# Designing a minibinder against a bacterial CheY

The target is a bacterial CheY response receiver associated with class 36H methyl-accepting chemotaxis proteins. The site is a patch of helices and neighbouring loops, faced by a 64-residue binder with two helices.

Target sequence: MNNKVMIIDDNEYIRESIEILFRAKRINVLTASGGEECLHHLEAGFRGVLLMDIMMPEMDGWDTIRQMVARGLYEGNTILMLTAMGEPDGRMEEIQKYVTDYLTKPFNPTALLEAVEYYHQLLVSGSTDVRQ

Starting binder: SEEEELIIKLEARFRRPMKKAMKAIEEVKKKIEEDGGSEELEEELEELEQILEFIIQILEFLEQ

Structure prediction before any mutation:
């Protein structure tokens, strides 16, 4: 099954709500409860739009991005960080350059769907659009 | 219609996370009443209330 978006958030209410929203709009969605599960999906071949929560126990969103880069799993993905209002972008870390955009919580369903669609279209148009 | 049938099924599925969030909110409020508030509990309550609002917004969005 070809998934378009992955939601990485340790909060079960957020994951379930986003999954239901996207499936209602017939968008295939993959879920991860943390950074390790996210990396597992990427190793299994997922490439697409990542909705990445920053604050997660054990392996936060920044740690997850570091592991993505270190393992060569960044290519073909677009990372949108989910952040709390007023949360800084962190220190001067080389990994900030791998983040495409930030979405501030709380977000509404329209804004979330539009962001995923917009960035997914950019991913698709950035590849060779040859169909045999 | 298949579209109407899908919407009904999705609304039923959203009642579970809404019910879970409402229950969690009641539990945090009860803890605040029993033990007094804390910055951590107040932040948890705010997050849960934002989640419930998000769920309600999804229901309203899908009804369009």
């Amino acid at each position: 099954m070809n998934n378009k978006v992955m939601i990485i958030d340790d909060n079960e209410y957020i994951r379930e709500s986003i999954e239901i929203l996207f499936r209602a709009k017939r968008i295939n969605v993959l879920t991860a409860s943390g950074g390790e599960e996210c990396l597992h999906h990427l190793e299994a071949g997922f490439r697409g739009v990542l909705l990445m929560d920053i604050m997660m126990p054990e392996m936060d969103g920044w740690d997850t991005i570091r592991q993505m880069v270190a393992r060569g799993l960044y290519e073909g993905n677009t990372i949108l960080m989910l952040t709390a209002m007023g949360e800084p972008d962190g220190r001067m870390e080389e990994i900030q350059k791998y983040v495409t955009d930030y979405l501030t919580k709380p977000f509404n369903p329209t804004a979330l769907l539009e962001a995923v669609e917009y960035y997914h279209q950019l991913l698709v148009s950035g590849s060779t659009d040859v169909r045999q | 219609s298949e579209e109407e049938e899908l919407i009904i099924k999705l609304e039923a599925r959203f009642r579970r996370p809404m019910k879970k969030a409402m229950k969690a909110i009641e539990e945090v409020k009860k803890k605040i009443e029993e033990d007094g508030g804390s910055e951590e509990l107040e932040e948890e309550l705010e997050e849960l209330e934002q989640i419930l609002e998000f769920i309600i917004q999804i229901l309203e969005f899908l009804e369009q």

All structures and outcomes here come from computation, and no affinity has been measured. Each variant is made from the best design so far and compared with it, beginning with the starting binder. The changes in the headings are all in the binder.

## Variant 1: leucine 10 to valine, phenylalanine 54 to tyrosine, isoleucine 55 to leucine, phenylalanine 61 to asparagine

Leu10 and Ile55 graze target Ala24 and Ser17, respectively. Phe54 lies against target Ser17, Ile18 and Phe107, and Phe61 against target Leu21, Lys25, Pro109 and Leu113. Are these changes neutral for binding?

Result: No, they are predicted to be detrimental. No reliable pose emerges. Placing polar groups on a largely hydrophobic surface may be costly, though no single change can be blamed.

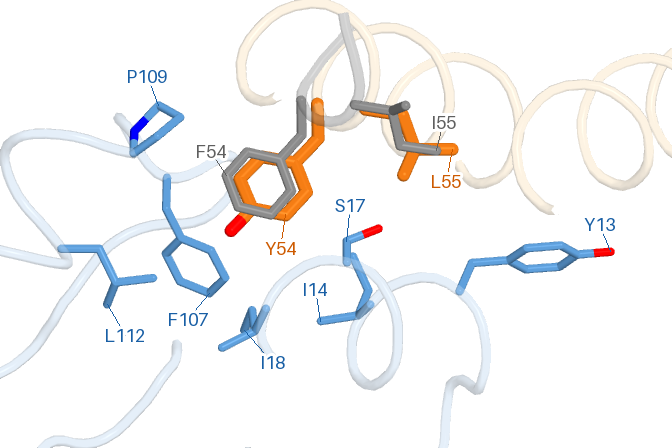
Phenylalanine 54 to tyrosine and isoleucine 55 to leucine near target Ser17, Ile18 and Phe107, with old side chains gray, new ones orange and target residues blue. Throughout, dashed lines are the polar contacts of just the one model drawn; a bond that most other predictions lack is treated as absent in the text.

## Variant 2: alanine 24 to histidine, leucine 62 to methionine

Binder Ala24 has no consistent contact, while Leu62 rests on the target's Ala24. Do these changes leave binding intact?

Result: Yes, predicted binding is essentially untouched. His24 hydrogen-bonds to target Tyr13, Met62 keeps the old contact, and binder Arg13 forms a salt bridge with target Glu19. Such polar contacts may merely replace interactions with water.

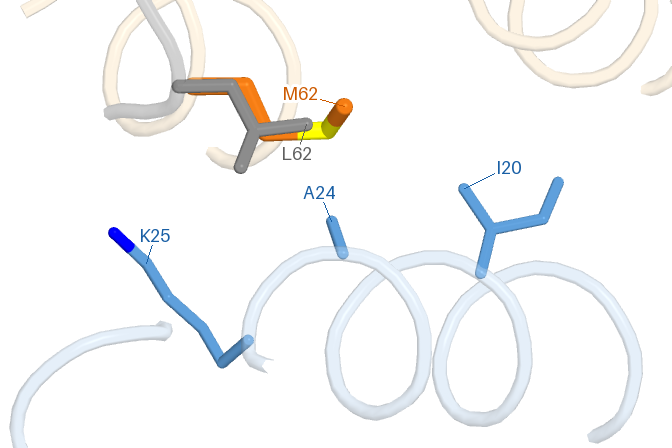
Leucine 62 to methionine beside target Ile20, Ala24 and Lys25.

## Variant 3: leucine 10 to phenylalanine, isoleucine 55 to leucine

Leu10 only brushes target Ala24, as Ile55 does target Ser17. Following these changes, how does the binder compare?

Result: It is expected to bind comparably. Phe10 finds no lasting partner, Leu55 settles against target Ser17, and binder Glu47 hydrogen-bonds to target Asn11. Both changed positions seem tolerant.

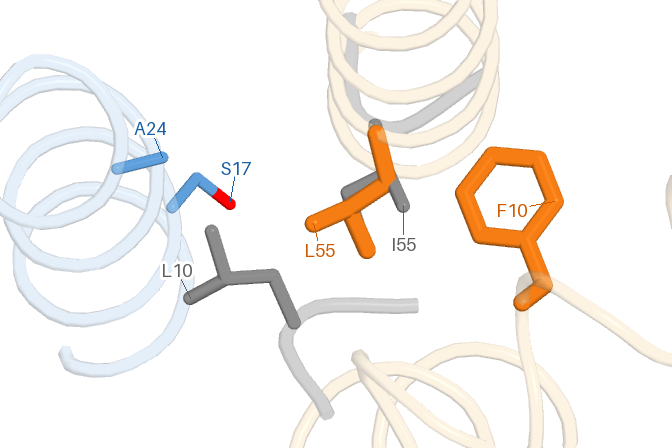
Isoleucine 55 to leucine and leucine 10 to phenylalanine, with target Ser17 and Ala24.

## Variant 4: glutamine 50 to arginine, phenylalanine 54 to tryptophan

Gln50 lies on target Pro106, and Phe54 on target Ser17, Ile18 and Phe107. Is this pair neutral for binding?

Result: Yes, roughly neutral in the prediction. However, the pose is uncertain, so this is weak evidence that the larger side chains fit.

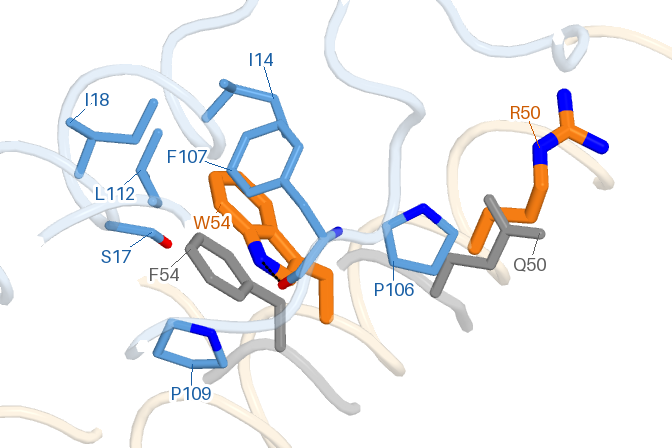
Phenylalanine 54 to tryptophan and glutamine 50 to arginine near target Ile18, Pro106 and Phe107.

## Variant 5: arginine 13 to valine, isoleucine 51 to tyrosine, phenylalanine 54 to leucine, isoleucine 58 to serine

Arg13 skims target Ile20. Ile51 meets target Tyr13 and Ile14, Phe54 target Ser17, Ile18 and Phe107, and Ile58 target Ser17 and Leu21. Does binding survive intact?

Result: No, modelled binding is impaired. The binder cannot be placed reliably. Shrinking residues 54 and 58 plausibly removes hydrophobic packing, but the other changes may contribute.

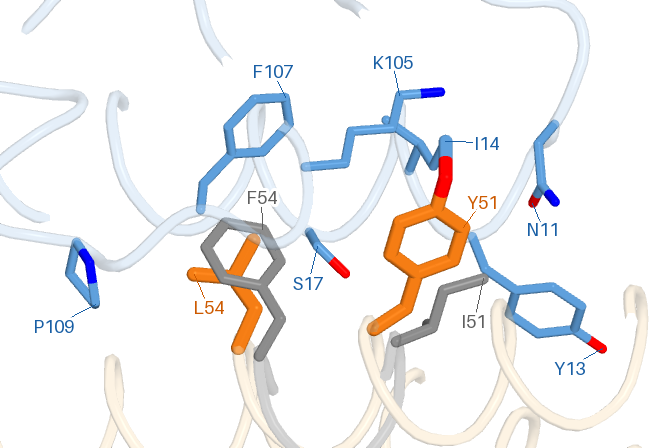
Phenylalanine 54 to leucine and isoleucine 51 to tyrosine near target Tyr13, Ile14 and Phe107.

## Variant 6: isoleucine 55 to phenylalanine

Ile55 makes only glancing contact with target Ser17. With a ring here, how does the binder compare?

Result: It is predicted to bind comparably. Phe55 lies against target Tyr13 and Ser17, while binder Ile51 loses target Ile14. The gain and loss may cancel.

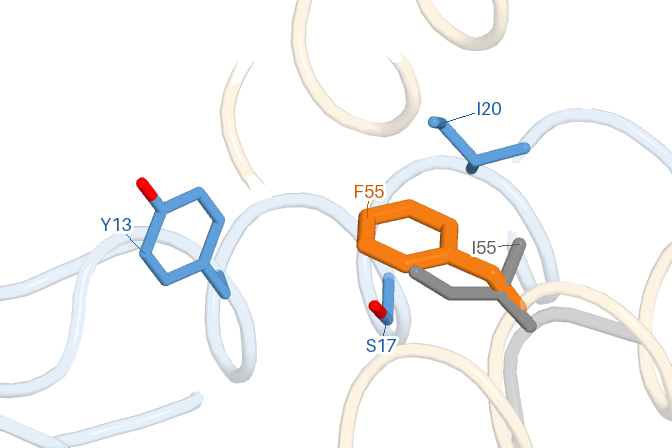
Isoleucine 55 to phenylalanine beside target Tyr13, Ser17 and Ile20.

## Variant 7: leucine 10 to serine, alanine 24 to asparagine

Leu10 grazes the target's Ala24, and the binder's own Ala24 has no regular partner. Are these polar replacements neutral?

Result: Yes, computed binding is about the same. Ser10 brushes target Ile20 and Ala24, while Asn24 touches and hydrogen-bonds to target Tyr13. As with histidine, that bond brings no evident benefit.

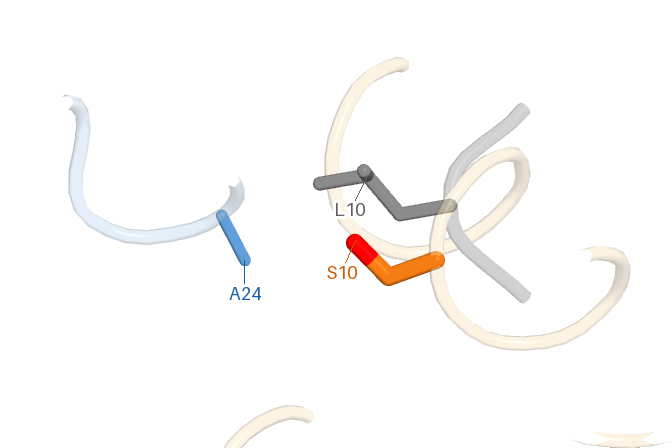
Leucine 10 to serine near target Ala24.

## Variant 8: phenylalanine 54 to leucine, leucine 62 to glutamate

Phe54 contacts target Ser17, Ile18 and Phe107, and Leu62 contacts target Ala24. Does this pair leave binding intact?

Result: No, it is expected to impair binding. There is no trustworthy pose. Both variants with Leu54 fare worse, hinting that the ring matters, although a charge at 62 could also hurt.

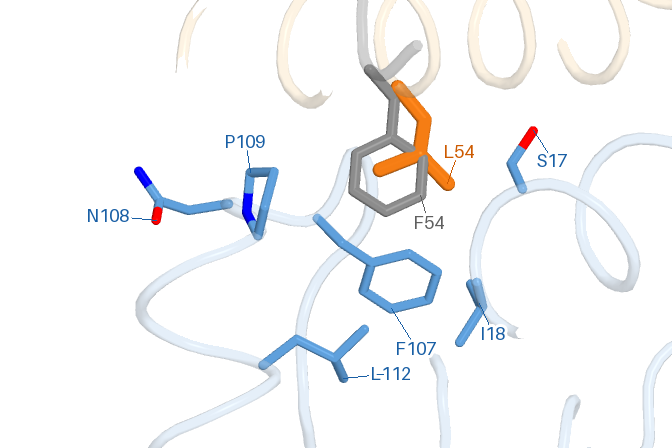
Phenylalanine 54 to leucine among target Ser17, Ile18, Phe107 and Pro109.

## Variant 9: glutamate 3 to glutamine

Glu3, early in the binder's first helix, has no steady target contact. Without its charge, how does the binder compare?

Result: Predicted binding is comparable. Gln3 also finds no partner, which probably explains the indifference.

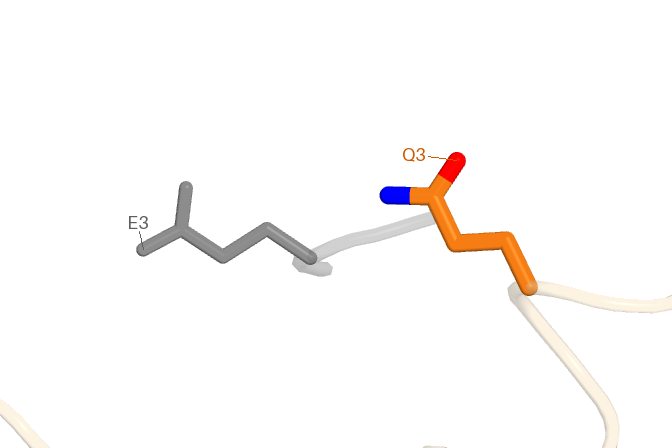
Glutamate 3 to glutamine, with the old binder laid onto the new pose and no target residue close enough to draw.

## Variant 10: glutamine 57 to leucine

Gln57, on the binder's second helix, rests on target Pro109. Is this change neutral?

Result: Yes, it is predicted to be about neutral. Leucine could suit proline's nonpolar ring, but the pose is too uncertain to show whether they meet.

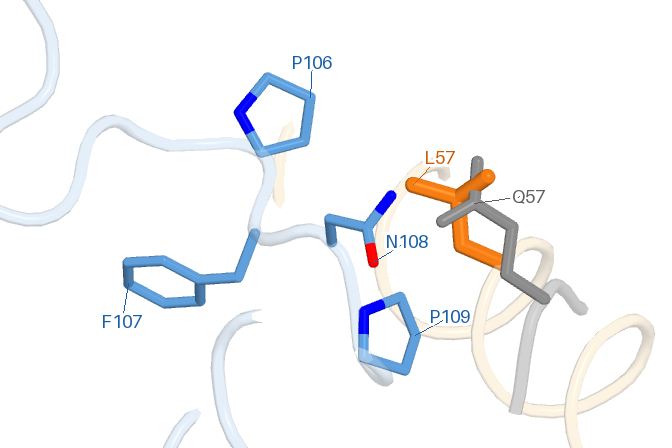
Glutamine 57 to leucine near target Pro106, Phe107 and Pro109.

## Variant 11: isoleucine 51 to alanine, isoleucine 58 to valine, glutamate 60 to alanine

Ile51 touches target Tyr13 and Ile14, Ile58 touches target Ser17 and Leu21, and Glu60 has no stable contact. Does this trimming leave binding intact?

Result: Yes, modelled binding is essentially unchanged. Ala51 keeps target Ile14, Val58 keeps target Leu21, and Ala60 remains unengaged. Binder Ala21 gains target Tyr13 and Phe54 gains target Ile14, perhaps compensating for the lost bulk.

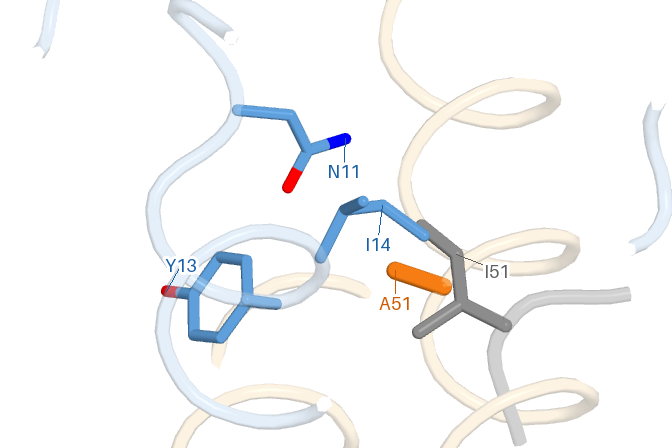
Isoleucine 51 to alanine beside target Asn11, Tyr13 and Ile14.

## Variant 12: arginine 13 to glutamate, glutamate 46 to lysine, glutamine 50 to isoleucine

Arg13 brushes target Ile20, Glu46 has no consistent partner, and Gln50 lies on target Pro106. Following these changes, how does the binder compare?

Result: It is predicted to bind better and becomes the best design so far. Glu13 forms a salt bridge with target Arg23, Ile50 packs against target Lys105 and Pro106, and Lys46 stays unengaged. Binder Leu10 gains target Arg23 and Glu53 gains target Pro106, while Leu62 leaves target Ala24. Charge matching and nonpolar packing may both help, but their shares cannot be separated.

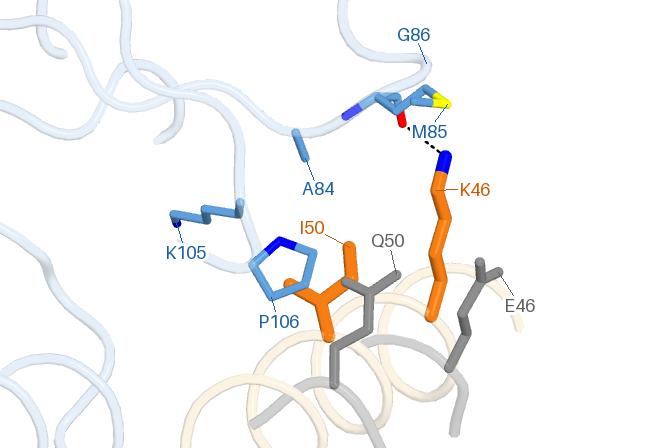
Glutamine 50 to isoleucine and glutamate 46 to lysine near target Met85, Lys105 and Pro106.

## Variant 13: proline 17 to valine

Pro17, within the binder's first helix, lightly touches target Tyr13 and Glu16. Is replacing it neutral?

Result: No, it is predicted to be beneficial, and it is carried forward. Val17 packs against target Glu16, and binder Ile58 reaches target Pro109. Proline lacks the backbone hydrogen that helices use for bonding, so valine may steady the helix as well as improve contact.

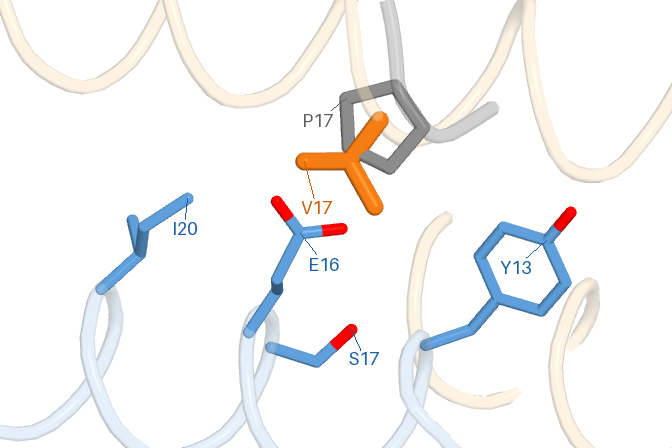
Proline 17 to valine beside target Tyr13, Glu16 and Ile20.

## Variant 14: isoleucine 51 to valine

Ile51 now sits against target Asn11 and Ile14. Does shortening it leave binding intact?

Result: No, computed binding suffers, so Ile51 stays. Val51 touches target Tyr13 and Ile14, while binder Phe14 gains target Leu21 and Val17 gains target Tyr13. These contacts do not explain the decline, and size alone is doubtful because alanine is tolerated in variant 11.

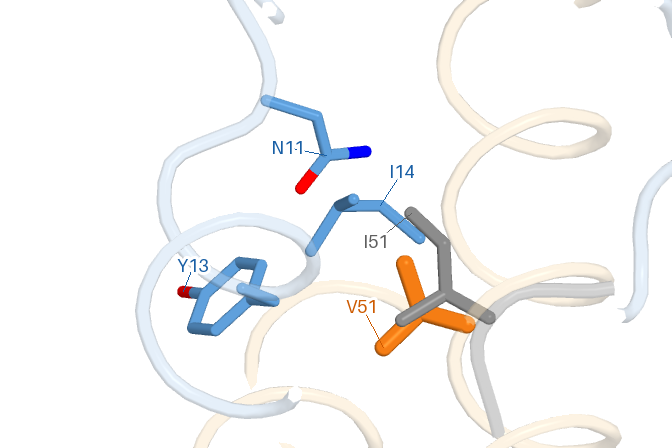
Isoleucine 51 to valine beside target Asn11, Tyr13 and Ile14.

## Variant 15: phenylalanine 14 to isoleucine, isoleucine 55 to phenylalanine

Phe14 lies on target Ser17 and Ile20, and Ile55 skims target Ser17. After this exchange, how does the binder compare?

Result: It is expected to bind better, and both changes are kept. Ile14 holds target Ile20, and Phe55 meets target Tyr13 and Ser17. Binder Val17 gains target Tyr13, while Ile58 loses target Pro109. Phe55 alone is neutral in the starting binder, so the benefit may depend on Ile14 or the intervening changes.

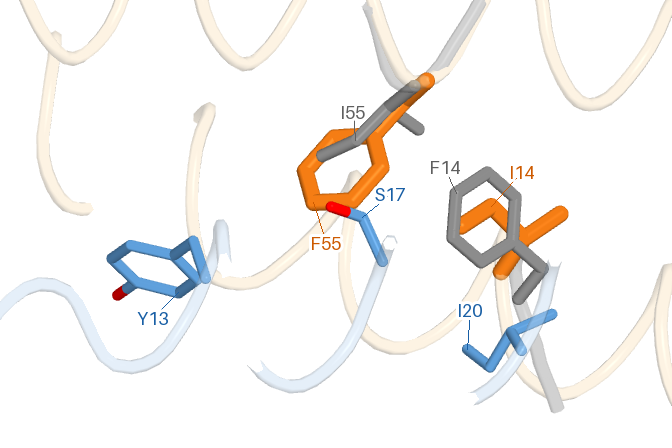
Phenylalanine 14 to isoleucine and isoleucine 55 to phenylalanine around target Tyr13, Ser17 and Ile20.

## Variant 16: lysine 20 to arginine, glutamine 57 to leucine

Lys20 rests on target Tyr13, and Gln57 on target Pro109. Is this pair neutral?

Result: No, the prediction improves, making this the best design so far. Arg20 keeps target Tyr13 and forms salt bridges with target Glu12 and Glu16, which its broad charged tip can span. Leu57 covers target Pro106 and Pro109. Its earlier neutrality points toward arginine as the contributor, but that comparison has a different background and an uncertain pose.

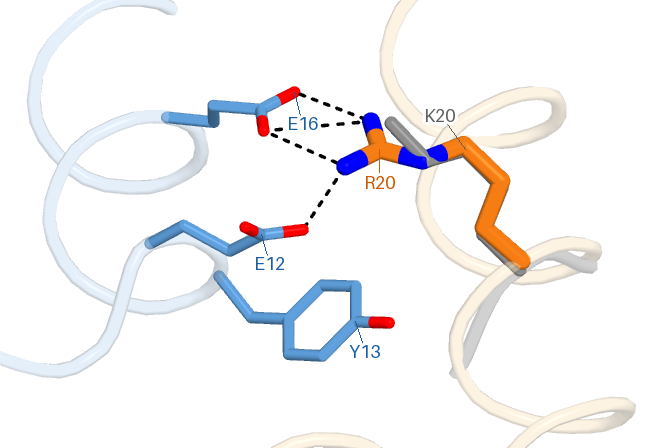
Lysine 20 to arginine facing target Glu12, Tyr13 and Glu16.

## Variant 17: phenylalanine 54 to tyrosine, isoleucine 58 to leucine

Phe54 contacts target Ser17, Ile18 and Phe107, and Ile58 contacts target Ser17. Do these changes leave binding intact?

Result: No, predicted binding is far worse, and neither is kept. Tyr54 retains target Ser17 and Phe107 but loses Ile18, and binder Ile51 loses target Ile14. Leu58 spreads over target Ser17, Ile20, Leu21 and Pro109. The tyrosine hydroxyl may fit poorly in this nonpolar spot, consistent with variant 1, or Leu58 may shift the helix.

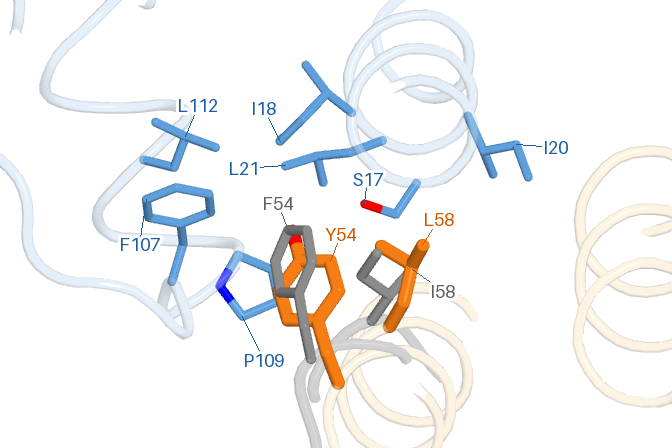
Phenylalanine 54 to tyrosine and isoleucine 58 to leucine among target Ser17, Ile18, Leu21 and Phe107.

## Variant 18: leucine 48 to aspartate, isoleucine 51 to alanine, glutamate 53 to alanine, phenylalanine 55 to alanine

Leu48, Ile51 and Phe55 all touch target Tyr13, with Ile51 also on target Ile14 and Phe55 on target Ser17. Glu53 lies on target Pro106. Following these changes, how does the binder compare?

Result: It is predicted to bind better, and all the changes are kept. Asp48 hydrogen-bonds to target Asn11 and still touches Tyr13. Ala51 and Ala53 preserve the old contacts, Ala55 only grazes target Ser17, and binder Ala24 gains target Tyr13. The new bond and helix-favoring alanines may outweigh the like charges that now sit close: binder Lys9 by target Arg23, and binder Glu43 by target Glu87.

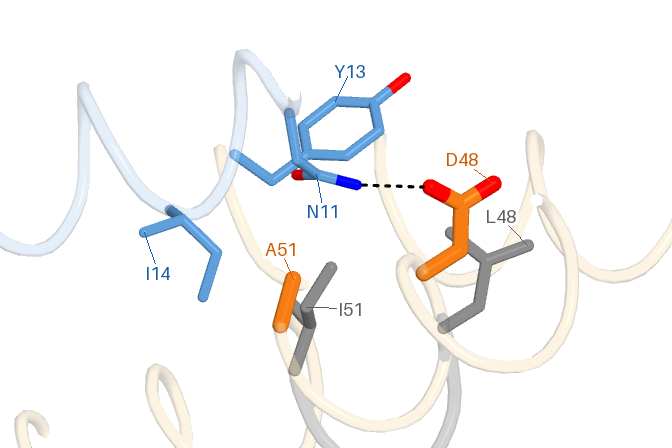
Isoleucine 51 to alanine and leucine 48 to aspartate beside target Asn11, Tyr13 and Ile14.

## The resulting design

Variant 18 is the overall best, with a confidently modelled interface and far better predicted binding than the start. It accumulates the changes of variants 12, 13, 15, 16 and 18, ending with alanine at 55.

Final binder: SEEEELIIKLEAEIRRVMKRAMKAIEEVKKKIEEDGGSEELEEELKEDEIALAFAILILEFLEQ

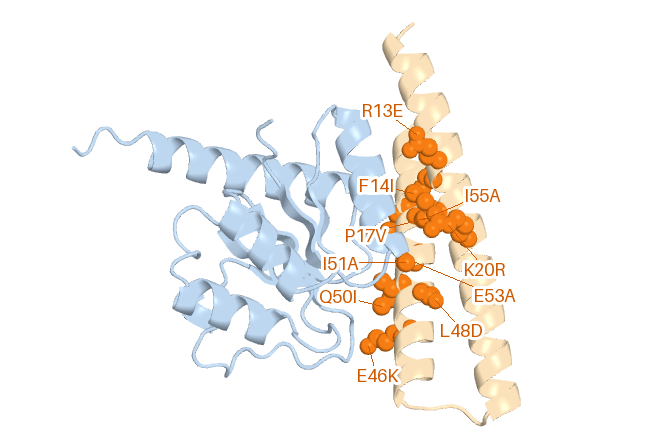
The whole final complex, with the target pale blue, the binder pale orange and side chains that differ from the start as orange spheres.

## What this target wants

The predictions favor a hydrophobic face on the binder's second helix: Phe54 against target Ser17, Ile18 and Phe107, Ile58 against target Leu21, and Phe61 against target Leu21, Pro109 and Leu113. Aliphatic Ile50 and Leu57 cover the target's Pro106 and Pro109. On the first helix, they favor Ile14 against target Ile20 and valine over proline at 17.

Around this packing, the favored designs match polar partners: binder Glu13 with target Arg23, Arg20 with target Glu12 and Glu16, and Asp48 with target Asn11. Alanine can suffice at binder positions 51, 53 and 55. Most of these choices arrive in groups, so their individual value is uncertain.

The predictions disfavor valine at binder position 51, along with combinations containing tyrosine or leucine at 54, serine or leucine at 58, asparagine at 61 or glutamate at 62. They give no reason to chase contacts for their own sake, since added contacts often leave modelled binding no better.